# Strand pairing and side-chain fit in a minibinder for a streptococcal regulator

The starting design is a 73-residue minibinder, built mostly of strands, directed at an AraC family transcriptional regulator from Streptococcus.

Target sequence (possibly one domain of the protein): MFILPKGKVTFYQADSKHPWTYLWVGFSGSKAESILNKTKLLEHYFCHSTLNSKILDQLVKLTQFRDQKLDDITELQLIAELYKLLAFLIEEFPSKAMSDSSILIQNYIRQAKKIIHTQYGNPLKISDIAKKLNLNRSYLYKIFKEETGYSLKDYLIQIRMEKSADLLTSTTFHISEIANAVGFPDALAFSKAFKKHFGQNPSNYRKTQR

Starting design: MILFASDPRYPDYVLVVVAEGDRAYLFLLRRRDDGSLPLPPEDLLRRARRARDRFIRVADGDLDFRIFYSRRS

Here is the predicted structure of the unmutated complex.
């Protein structure tokens, strides 16, 4: 049974001036069932909007085979691209069992933490962590929050605050130098975040902890 | 299950995924400026189930792919 989205959906017919376009890829069989059981695509739910979906990129790439003669080489190349599509379906829409695979998830969390612990002092976009791990952004953000209790952003802030406290008590660096060393754009932003985290401004913290 | 998805990088396209038991179909549909789609999902499924264009059998039939490029109605 198919559930259509609410509202009016209109359809057009192809003609010589407005040829339509659609591509479709279907897969079936006992291995297809095994793959689909690793996804949540057999569950009932409706429309979902995604950003930077690898599935759409892969479907666009598959259009490049449209006019190719299918010989032994190009068939293998096409099969390789079709297998990537299956992998992206599991990655983007994992079943609960796949999402609860603790070993794989723990390895991704460890790698994300390692990136943060080694690069907290540099400009670090949270989205770049997903890129470095070859993961969908939404998937990484979800598993990190579920496994650690922190968003990636909050975890980065936590690490920067801990490192800044160490610098405050172990060096004579100026507050602005510490702010820069732990990745804050200026000392005012740093002092606000520090007070929020530790309950007192950095200068006072240094006095009371030395 | 029917999933509708879009991506701002591809504003003219809609992904429709239909998955059922041992099979799934992924439709990449190009919409017009007025938002209209080329075919209703029921008609897309009917065509997909009958299609014999590019067919690739893998693992002795345990995994079959069908690929269809429609620029002609």
């Amino acid at each position: 049974m198919f559930i259509l989205p609410k509202g009016k959906v209109t359809f057009y017919q192809a003609d010589s001036k407005h040829p339509w376009t659609y591509l479709w890829v279907g897969f079936s069989g006992s291995k297809a069932e095994s793959i689909l059981n690793k996804t949540k695509l057999l569950e009932h739910y409706f429309c979902h909007s995604t950003l930077n979906s690898k599935i759409l990129d892969q479907l666009v790439k598959l259009t490049q085979f449209r006019d190719q003669k299918l010989d032994d080489i190009t068939e293998l190349q096409l099969i390789a691209e079709l297998y990537k599509l299956l992998a992206f379906l599991i990655e983007e829409f994992p079943s609960k069992a796949m999402s609860d695979s603790s070993i794989l998830i723990q390895n991704y969390i460890r790698q994300a933490k390692k990136i943060i612990h080694t690069q907290y002092g540099n400009p670090l976009k949270i989205s770049d962590i997903a890129k470095k791990l070859n993961l969908n952004r939404s998937y990484l953000y979800k598993i990190f929050k579920e496994e650690t209790g922190y968003s990636l952003k909050d975890y980065l802030i936590q690490i920067r605050m801990e490192k800044s406290a160490d610098l405050l008590t172990s060096t004579t660096f100026h507050i602005s130098e510490i702010a820069n060393a732990v990745g804050f754009p200026d000392a005012l932003a740093f002092s606000k975040a520090f007070k929020k985290h530790f309950g007192q401004n950095p200068s006072n913290y240094r006095k009371t902890q030395r | 299950m029917i999933l509708f998805a879009s991506d701002p990088r591809y504003p003219d396209y809609v992904l429709v995924v239909v998955a059922e038991g041992d099979r799934a179909y992924l439709f990449l549909l190009r919409r017009r400026d007025d938002g209209s789609l080329p075919l209703p999902p029921e008609d897309l499924l009917r065509r997909a189930r009958r299609a014999r264009d590019r067919f690739i059998r893998v693992a002795d039939g345990d995994l079959d792919f069908r690929i269809f490029y429609s620029r002609r109605s």

All structures and binding effects described here are inferred by computation, and none has been observed experimentally.

The binder's third and fifth strands form backbone hydrogen bonds along the target stretch from Thr21 to Ser28. Binder Leu26 and Phe65 reach hydrophobic residues on the target's helices, the first strand lies near target Cys47 and His48, and a loop approaches target Asp57. Below, residues belong to the binder unless assigned to the target.

## Round 1: Leu64, Glu66 and Met68

Leucine in place of Asp64, glutamate in place of Arg66 and methionine in place of Phe68 leave predicted binding about the same, so the starting design stays. Glu66 loses contact with target Trp24, and Met68 with target Tyr22. All three keep their backbone hydrogen bonds, which may explain the tolerance.

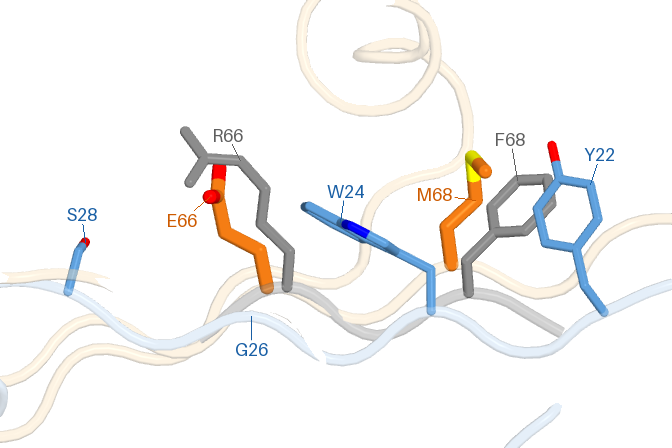
Methionine in place of Phe68 and glutamate in place of Arg66 near target Tyr22 and Trp24, with old side chains gray, new ones orange and target residues blue. Only one of the repeated predictions is pictured each time, with dashes for its possible hydrogen bonds; the text goes by what most predictions agree on, which may be fewer bonds.

## Round 2: Asp3 and Gln22

With aspartate in place of Leu3 and glutamine in place of Asp22, the modelled interaction gets much weaker. Leu3 lay against target Cys47, His48 and Phe93. Aspartate makes backbone hydrogen bonds instead, and the binder shifts. Gln22 keeps the bond to target Gly29 but loses target Glu33. A charge beside a hydrophobic patch may be costly, though the two effects cannot be separated.

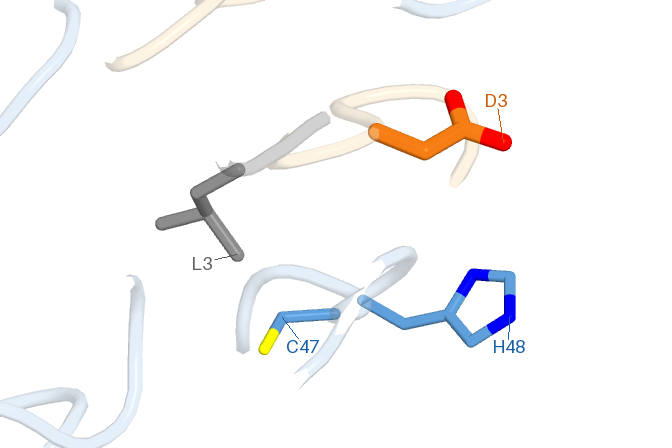
Aspartate in place of Leu3 near target Cys47 and His48, with the old binder overlaid on the new pose.

## Round 3: Ile4, Asp6 and Phe69

Isoleucine in place of Phe4, aspartate in place of Ser6 and phenylalanine in place of Tyr69 are expected to enhance affinity. Ile4 leaves target Pro5 and forms backbone hydrogen bonds with target Cys47 and Ser49. Position 6, previously in faint contact, pairs with target Ser49 and Leu51. Phe69 gives up a hydroxyl bond but stays among target Leu23, Leu62 and Thr63.

Better pairing of the first strand is a plausible cause, although no change is tested alone. All three carry forward into the best design so far.

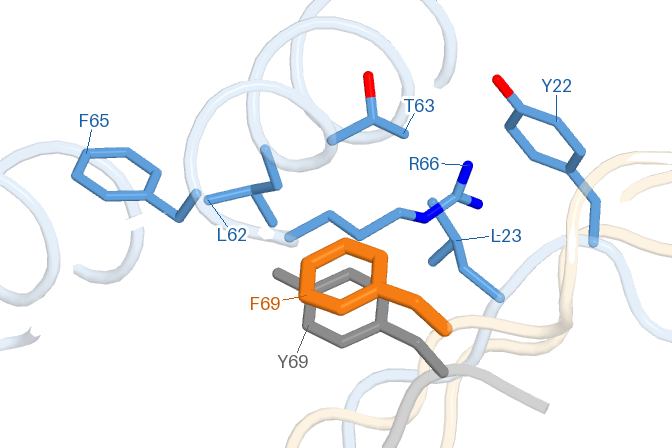
Phenylalanine in place of Tyr69 among target Leu23, Leu62, Thr63 and Phe65.

## Round 4: Ala3, Ile58 and Glu64

The prediction hardly moves with alanine in place of Leu3, isoleucine in place of Val58 and glutamate in place of Asp64, and none is kept. In a shifted pose, Ala3 still touches target Phe93, Ile58 reaches target Leu78 as well as Ile79, and Glu64 preserves the backbone bond to target Ser28.

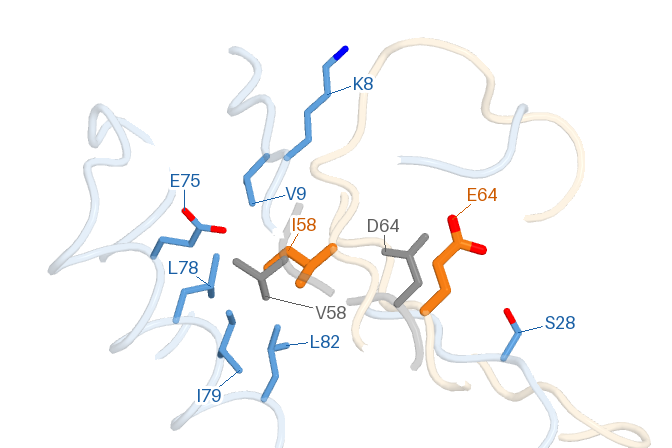
Isoleucine in place of Val58 and glutamate in place of Asp64, with target Ser28, Leu78 and Ile79.

## Round 5: Arg10 and Trp25

With arginine in place of Tyr10 and tryptophan in place of Tyr25, the design is predicted to bind better. Arg10 turns a hydrogen bond to target Asp57 into a salt bridge, while Tyr13 takes over the contact with target Val60. Trp25 offers a larger ring to the same neighbours, target Trp24 and Gly26. Charge pairing, broader aromatic contact or both may be responsible. This becomes the best design so far.

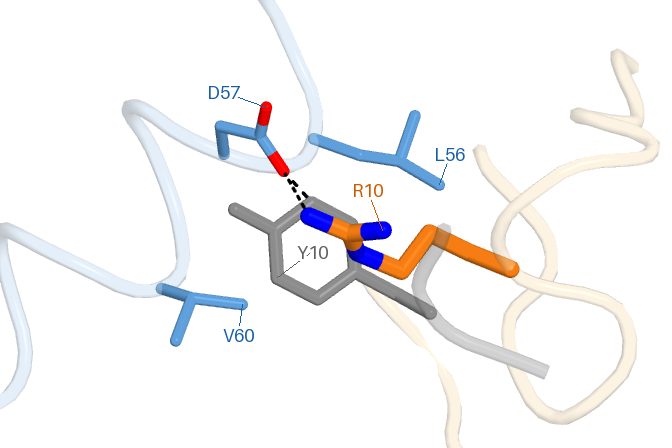
Arginine in place of Tyr10 beside target Leu56, Asp57 and Val60.

## Round 6: Ile5, Leu13 and Gln68

Isoleucine in place of Ala5, leucine in place of Tyr13 and glutamine in place of Phe68 come out behind in the prediction. Ile5 reaches target Phe93 and Gln68 adds a hydrogen bond to target Trp24. However, Leu13 loses target Val60, Gln68 loses target Tyr22, and the Arg10 salt bridge disappears. These losses may together outweigh the gains.

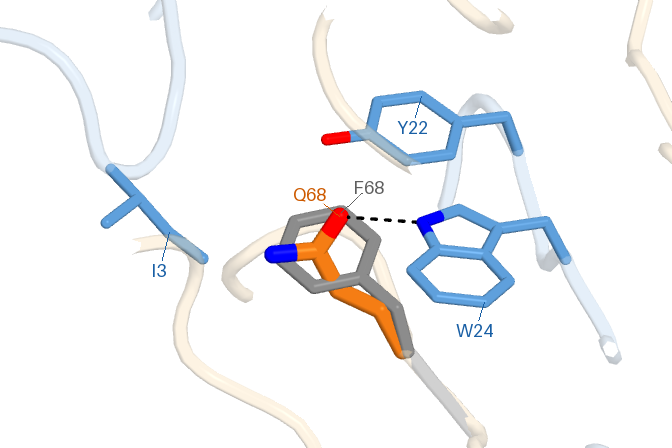
Glutamine in place of Phe68 near target Tyr22 and Trp24, with the old binder overlaid on the new pose.

## Round 7: Ala3 and Glu71

Alanine in place of Leu3 and glutamate in place of Arg71 are expected to reduce affinity. Ala3 loses target His48 and Phe93, and Ile4 loses its backbone bond to target Ser49. Position 71 goes from marginal contact to nothing steady. The first strand may be less well seated, but the same alanine was tolerated in round 4, so blame is uncertain.

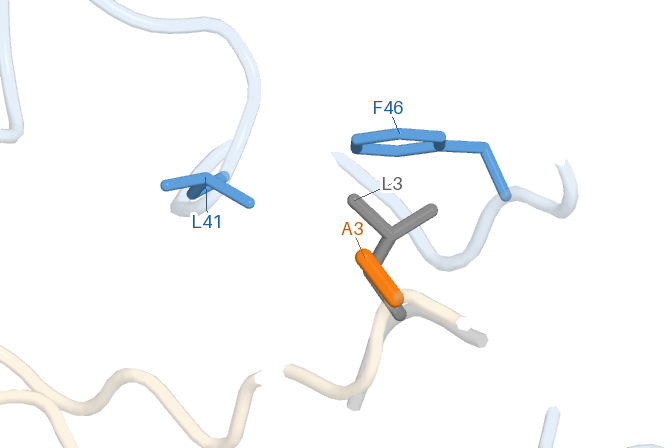
Alanine in place of Leu3 near target Leu41 and Phe46, with the old binder overlaid on the new pose.

## Round 8: Leu2 and Ile68

The design is predicted to bind far worse with leucine in place of Ile2 and isoleucine in place of Phe68. Leu2 gains contact with target Phe46 and a backbone bond to target Cys47. Ile68 loses target Tyr22, and nearby Leu28 loses target Leu23. Methionine at 68 also lost that tyrosine without evident cost, so the branched shape may matter; the contacts leave the size of the drop unexplained.

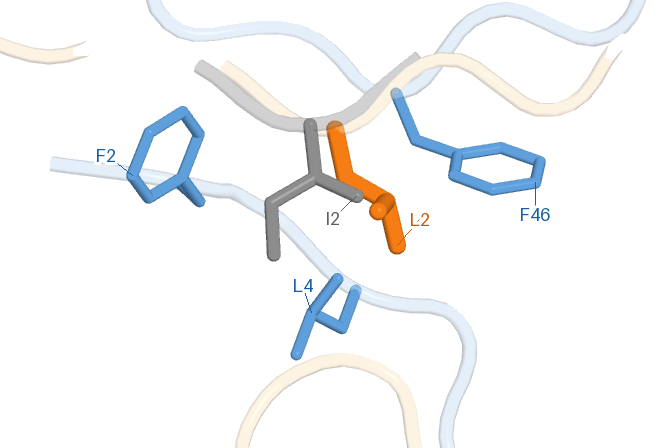
Leucine in place of Ile2 near target Phe2, Leu4 and Phe46, with the old binder overlaid on the new pose.

## Round 9: Lys26 and Ile58

Lysine in place of Leu26 and isoleucine in place of Val58 make the modelled interaction far weaker, and the binder has no reliable placement. Leu26 occupied a pocket lined by target Phe27, Leu59, Leu85 and Leu89, where burying a charge should be expensive. Since Ile58 was tolerated earlier, lysine is the likelier cause.

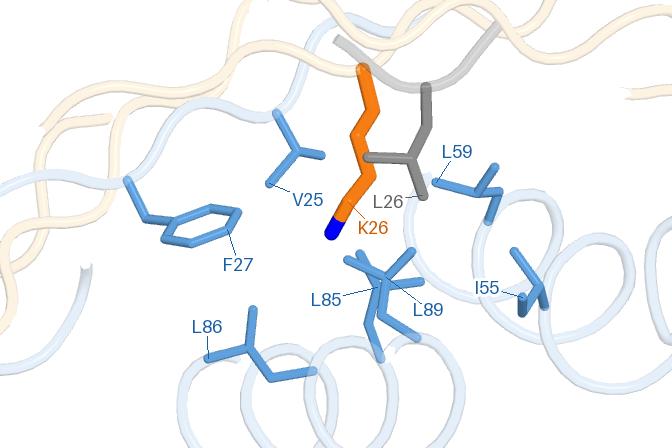
Lysine in place of Leu26, with target Phe27, Leu59, Leu85 and Leu89.

## Round 10: Val29 and Ile58

Valine in place of Leu29 and isoleucine in place of Val58 come out roughly level in the prediction and are not adopted. Val29 still meets target Tyr22, and Ile58 keeps target Leu78 and Ile79. Both sites seem to accept a similar hydrophobic residue, which further implicates lysine in round 9.

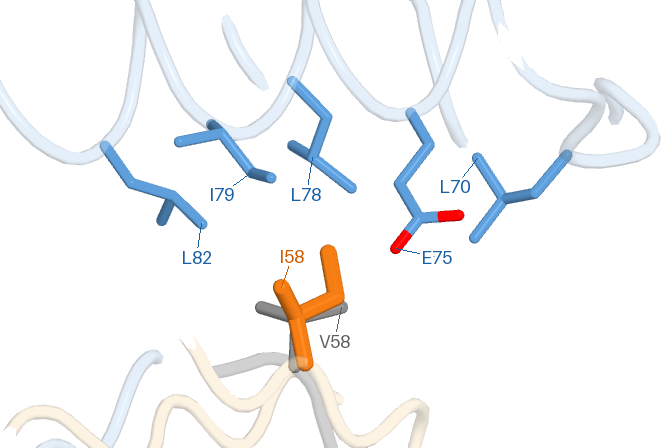
Isoleucine in place of Val58 beside target Glu75, Leu78 and Ile79.

## Round 11: Met25 and Tyr64

With methionine in place of Trp25 and tyrosine in place of Asp64, the modelled interaction gets weaker. Tyr64 keeps its backbone bond and adds contact with target Gly29, but Met25 no longer touches target Trp24. This is consistent with an aromatic preference at position 25, without isolating it.

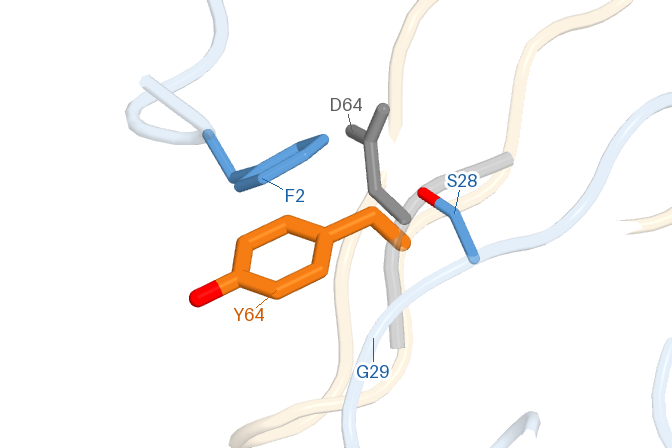
Tyrosine in place of Asp64 near target Ser28 and Gly29.

## Round 12: Met39 and Gly59

Methionine in place of Leu39 and glycine in place of Ala59 lower the expected affinity. Leu39 rested on target Tyr22, whereas methionine only grazes target Phe11 and Tyr12. Ala59 had little contact to lose, though glycine may loosen its strand.

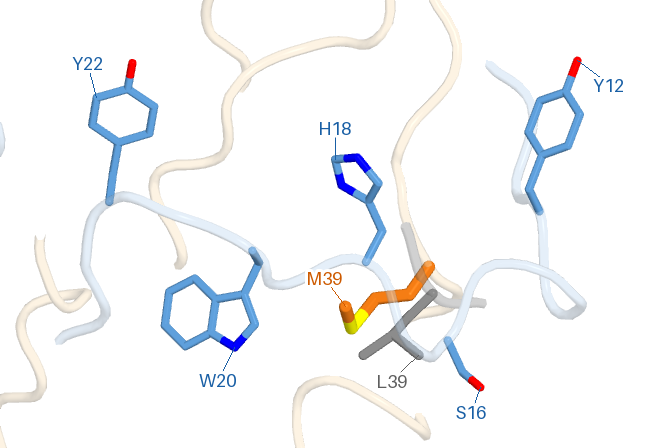
Methionine in place of Leu39 near target Tyr12, Trp20 and Tyr22.

## Round 13: Tyr65 and His66

Tyrosine in place of Phe65 and histidine in place of Arg66 fall far behind in the prediction. His66 retains the arginine's contacts. Tyr65 remains among target Phe27, Leu82 and Leu86, but both it and Asp60 lose contact with target Tyr83. A hydroxyl may fit poorly in this hydrophobic site, although histidine could share the blame.

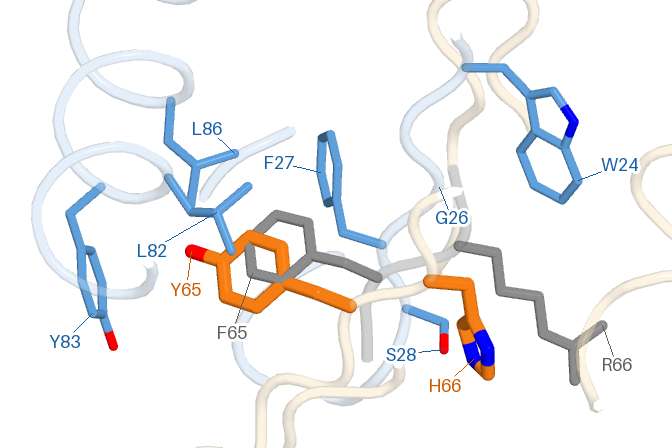
Tyrosine in place of Phe65 and histidine in place of Arg66, with target Trp24, Phe27, Leu82, Tyr83 and Leu86.

## Round 14: Phe1 and Tyr27

Phenylalanine in place of Met1 and tyrosine in place of Phe27 are expected to reduce affinity sharply. Phe1 trades target His44 and Phe46 for Tyr45 and Cys47, and Tyr27 adds a hydrogen bond to target Trp24. Elsewhere, Leu39 loses target Tyr22 and Trp25 loses target Gly26. These modest rearrangements do not clearly account for so large a decline.

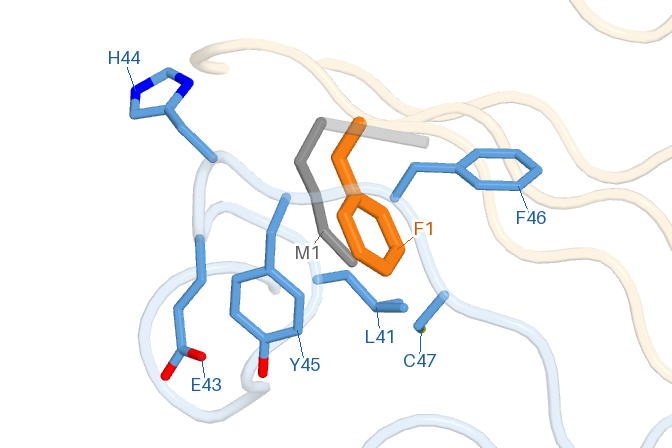
Phenylalanine in place of Met1 near target Leu41, His44, Tyr45, Phe46 and Cys47.

## Round 15: Phe4 and Phe26

With phenylalanine in place of both Ile4 and Leu26, the design is predicted to bind worse. Phe4 returns to target Pro5 and gives up the backbone bond to target Ser49. Phe26 touches more of its pocket, including target Ile55, but Asp22 loses its bond to target Gly29. Poorer strand pairing or a crowded pocket could each contribute.

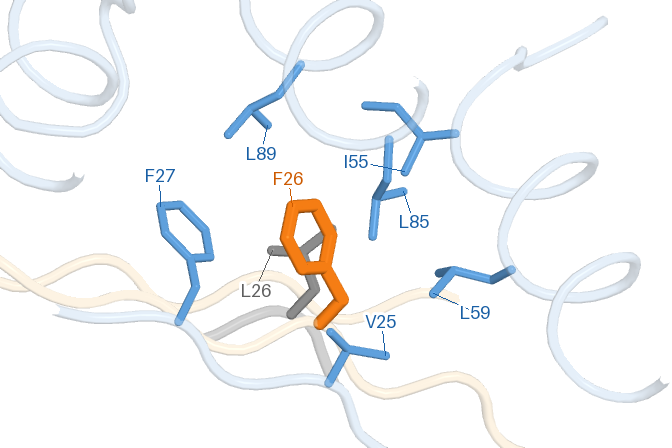
Phenylalanine in place of Leu26 among target Phe27, Ile55, Leu59, Leu85 and Leu89.

## Round 16: Thr64, Tyr66 and Tyr71

The modelled interaction weakens with threonine in place of Asp64 and tyrosine in place of both Arg66 and Arg71. Backbone bonds at 64 and 66 survive, and Tyr71 finds no steady partner. Tyr66 loses target Trp24, but so did the tolerated glutamate in round 1, leaving the cause unclear.

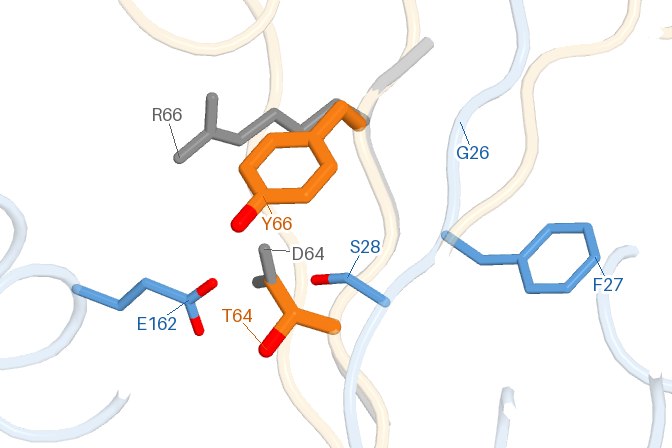
Tyrosine in place of Arg66 and threonine in place of Asp64 near target Gly26, Phe27 and Ser28, with the old binder overlaid on the new pose.

## Round 17: Gly24, Gln68 and Glu71

Glycine in place of Ala24, glutamine in place of Phe68 and glutamate in place of Arg71 come out behind in the prediction. Gly24 keeps its backbone bond but lacks the methyl group that touched target Phe27 and Leu36. Gln68 again loses target Tyr22, and Glu71 has no lasting contact. The latter two both appeared in earlier setbacks, so glycine cannot be singled out.

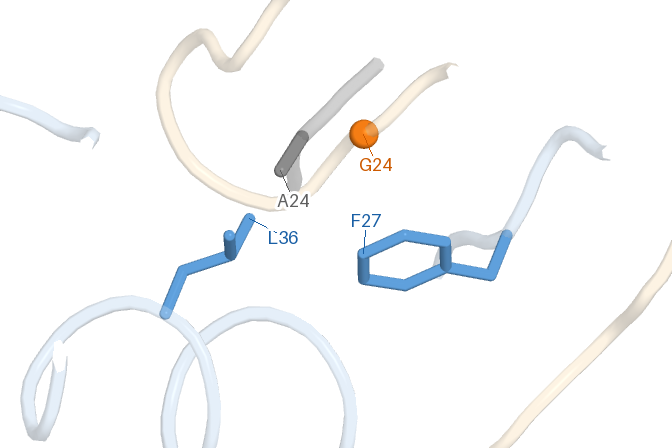
Glycine in place of Ala24 beside target Phe27 and Leu36.

## Round 18: Lys30 and Ile39

Lysine in place of Arg30 and isoleucine in place of Leu39 leave expected affinity essentially unchanged and are not retained. Lys30 preserves the backbone bond to target Thr21. Unlike methionine, Ile39 stays against target Tyr22, which suggests that this contact is useful.

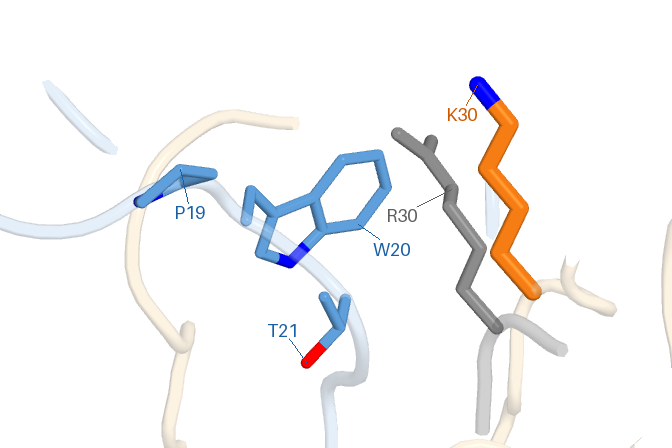
Lysine in place of Arg30 near target Pro19, Trp20 and Thr21.

## What this target wants from a binder

The best design overall comes from round 5 and carries Ile4, Asp6, Arg10, Trp25 and Phe69. It is predicted to bind better than the starting design, with a confidently modelled interface.

Final design: MILIADDPRRPDYVLVVVAEGDRAWLFLLRRRDDGSLPLPPEDLLRRARRARDRFIRVADGDLDFRIFFSRRS

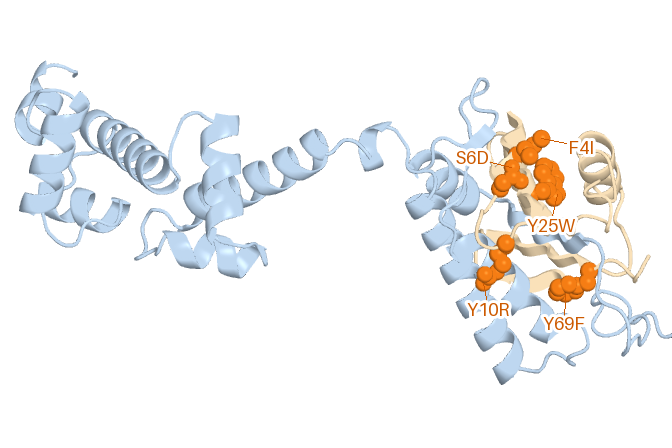
The whole final complex, with the target pale blue, the binder pale orange and side chains that differ from the start as orange spheres.

The predictions favor backbone pairing in two places: the third and fifth strands along target Thr21 to Ser28, and positions 4 and 6 against target Ser49 and Leu51. Around this framework, they favor leucine at 26 and phenylalanine at 65 and 69 for the hydrophobic sites on the target's helices. They also favor arginine at 10 facing target Asp57, tryptophan at 25 beside target Trp24, and leucine or isoleucine at 39 on target Tyr22. Positions 29, 30 and 58 appear to accept conservative replacements.

Because changes came in groups, these preferences are inferences. The clearest thing to avoid is a charge in the pocket around position 26. The predictions also argue, less directly, against aspartate at 3, tyrosine at 65, and glutamine or isoleucine at 68.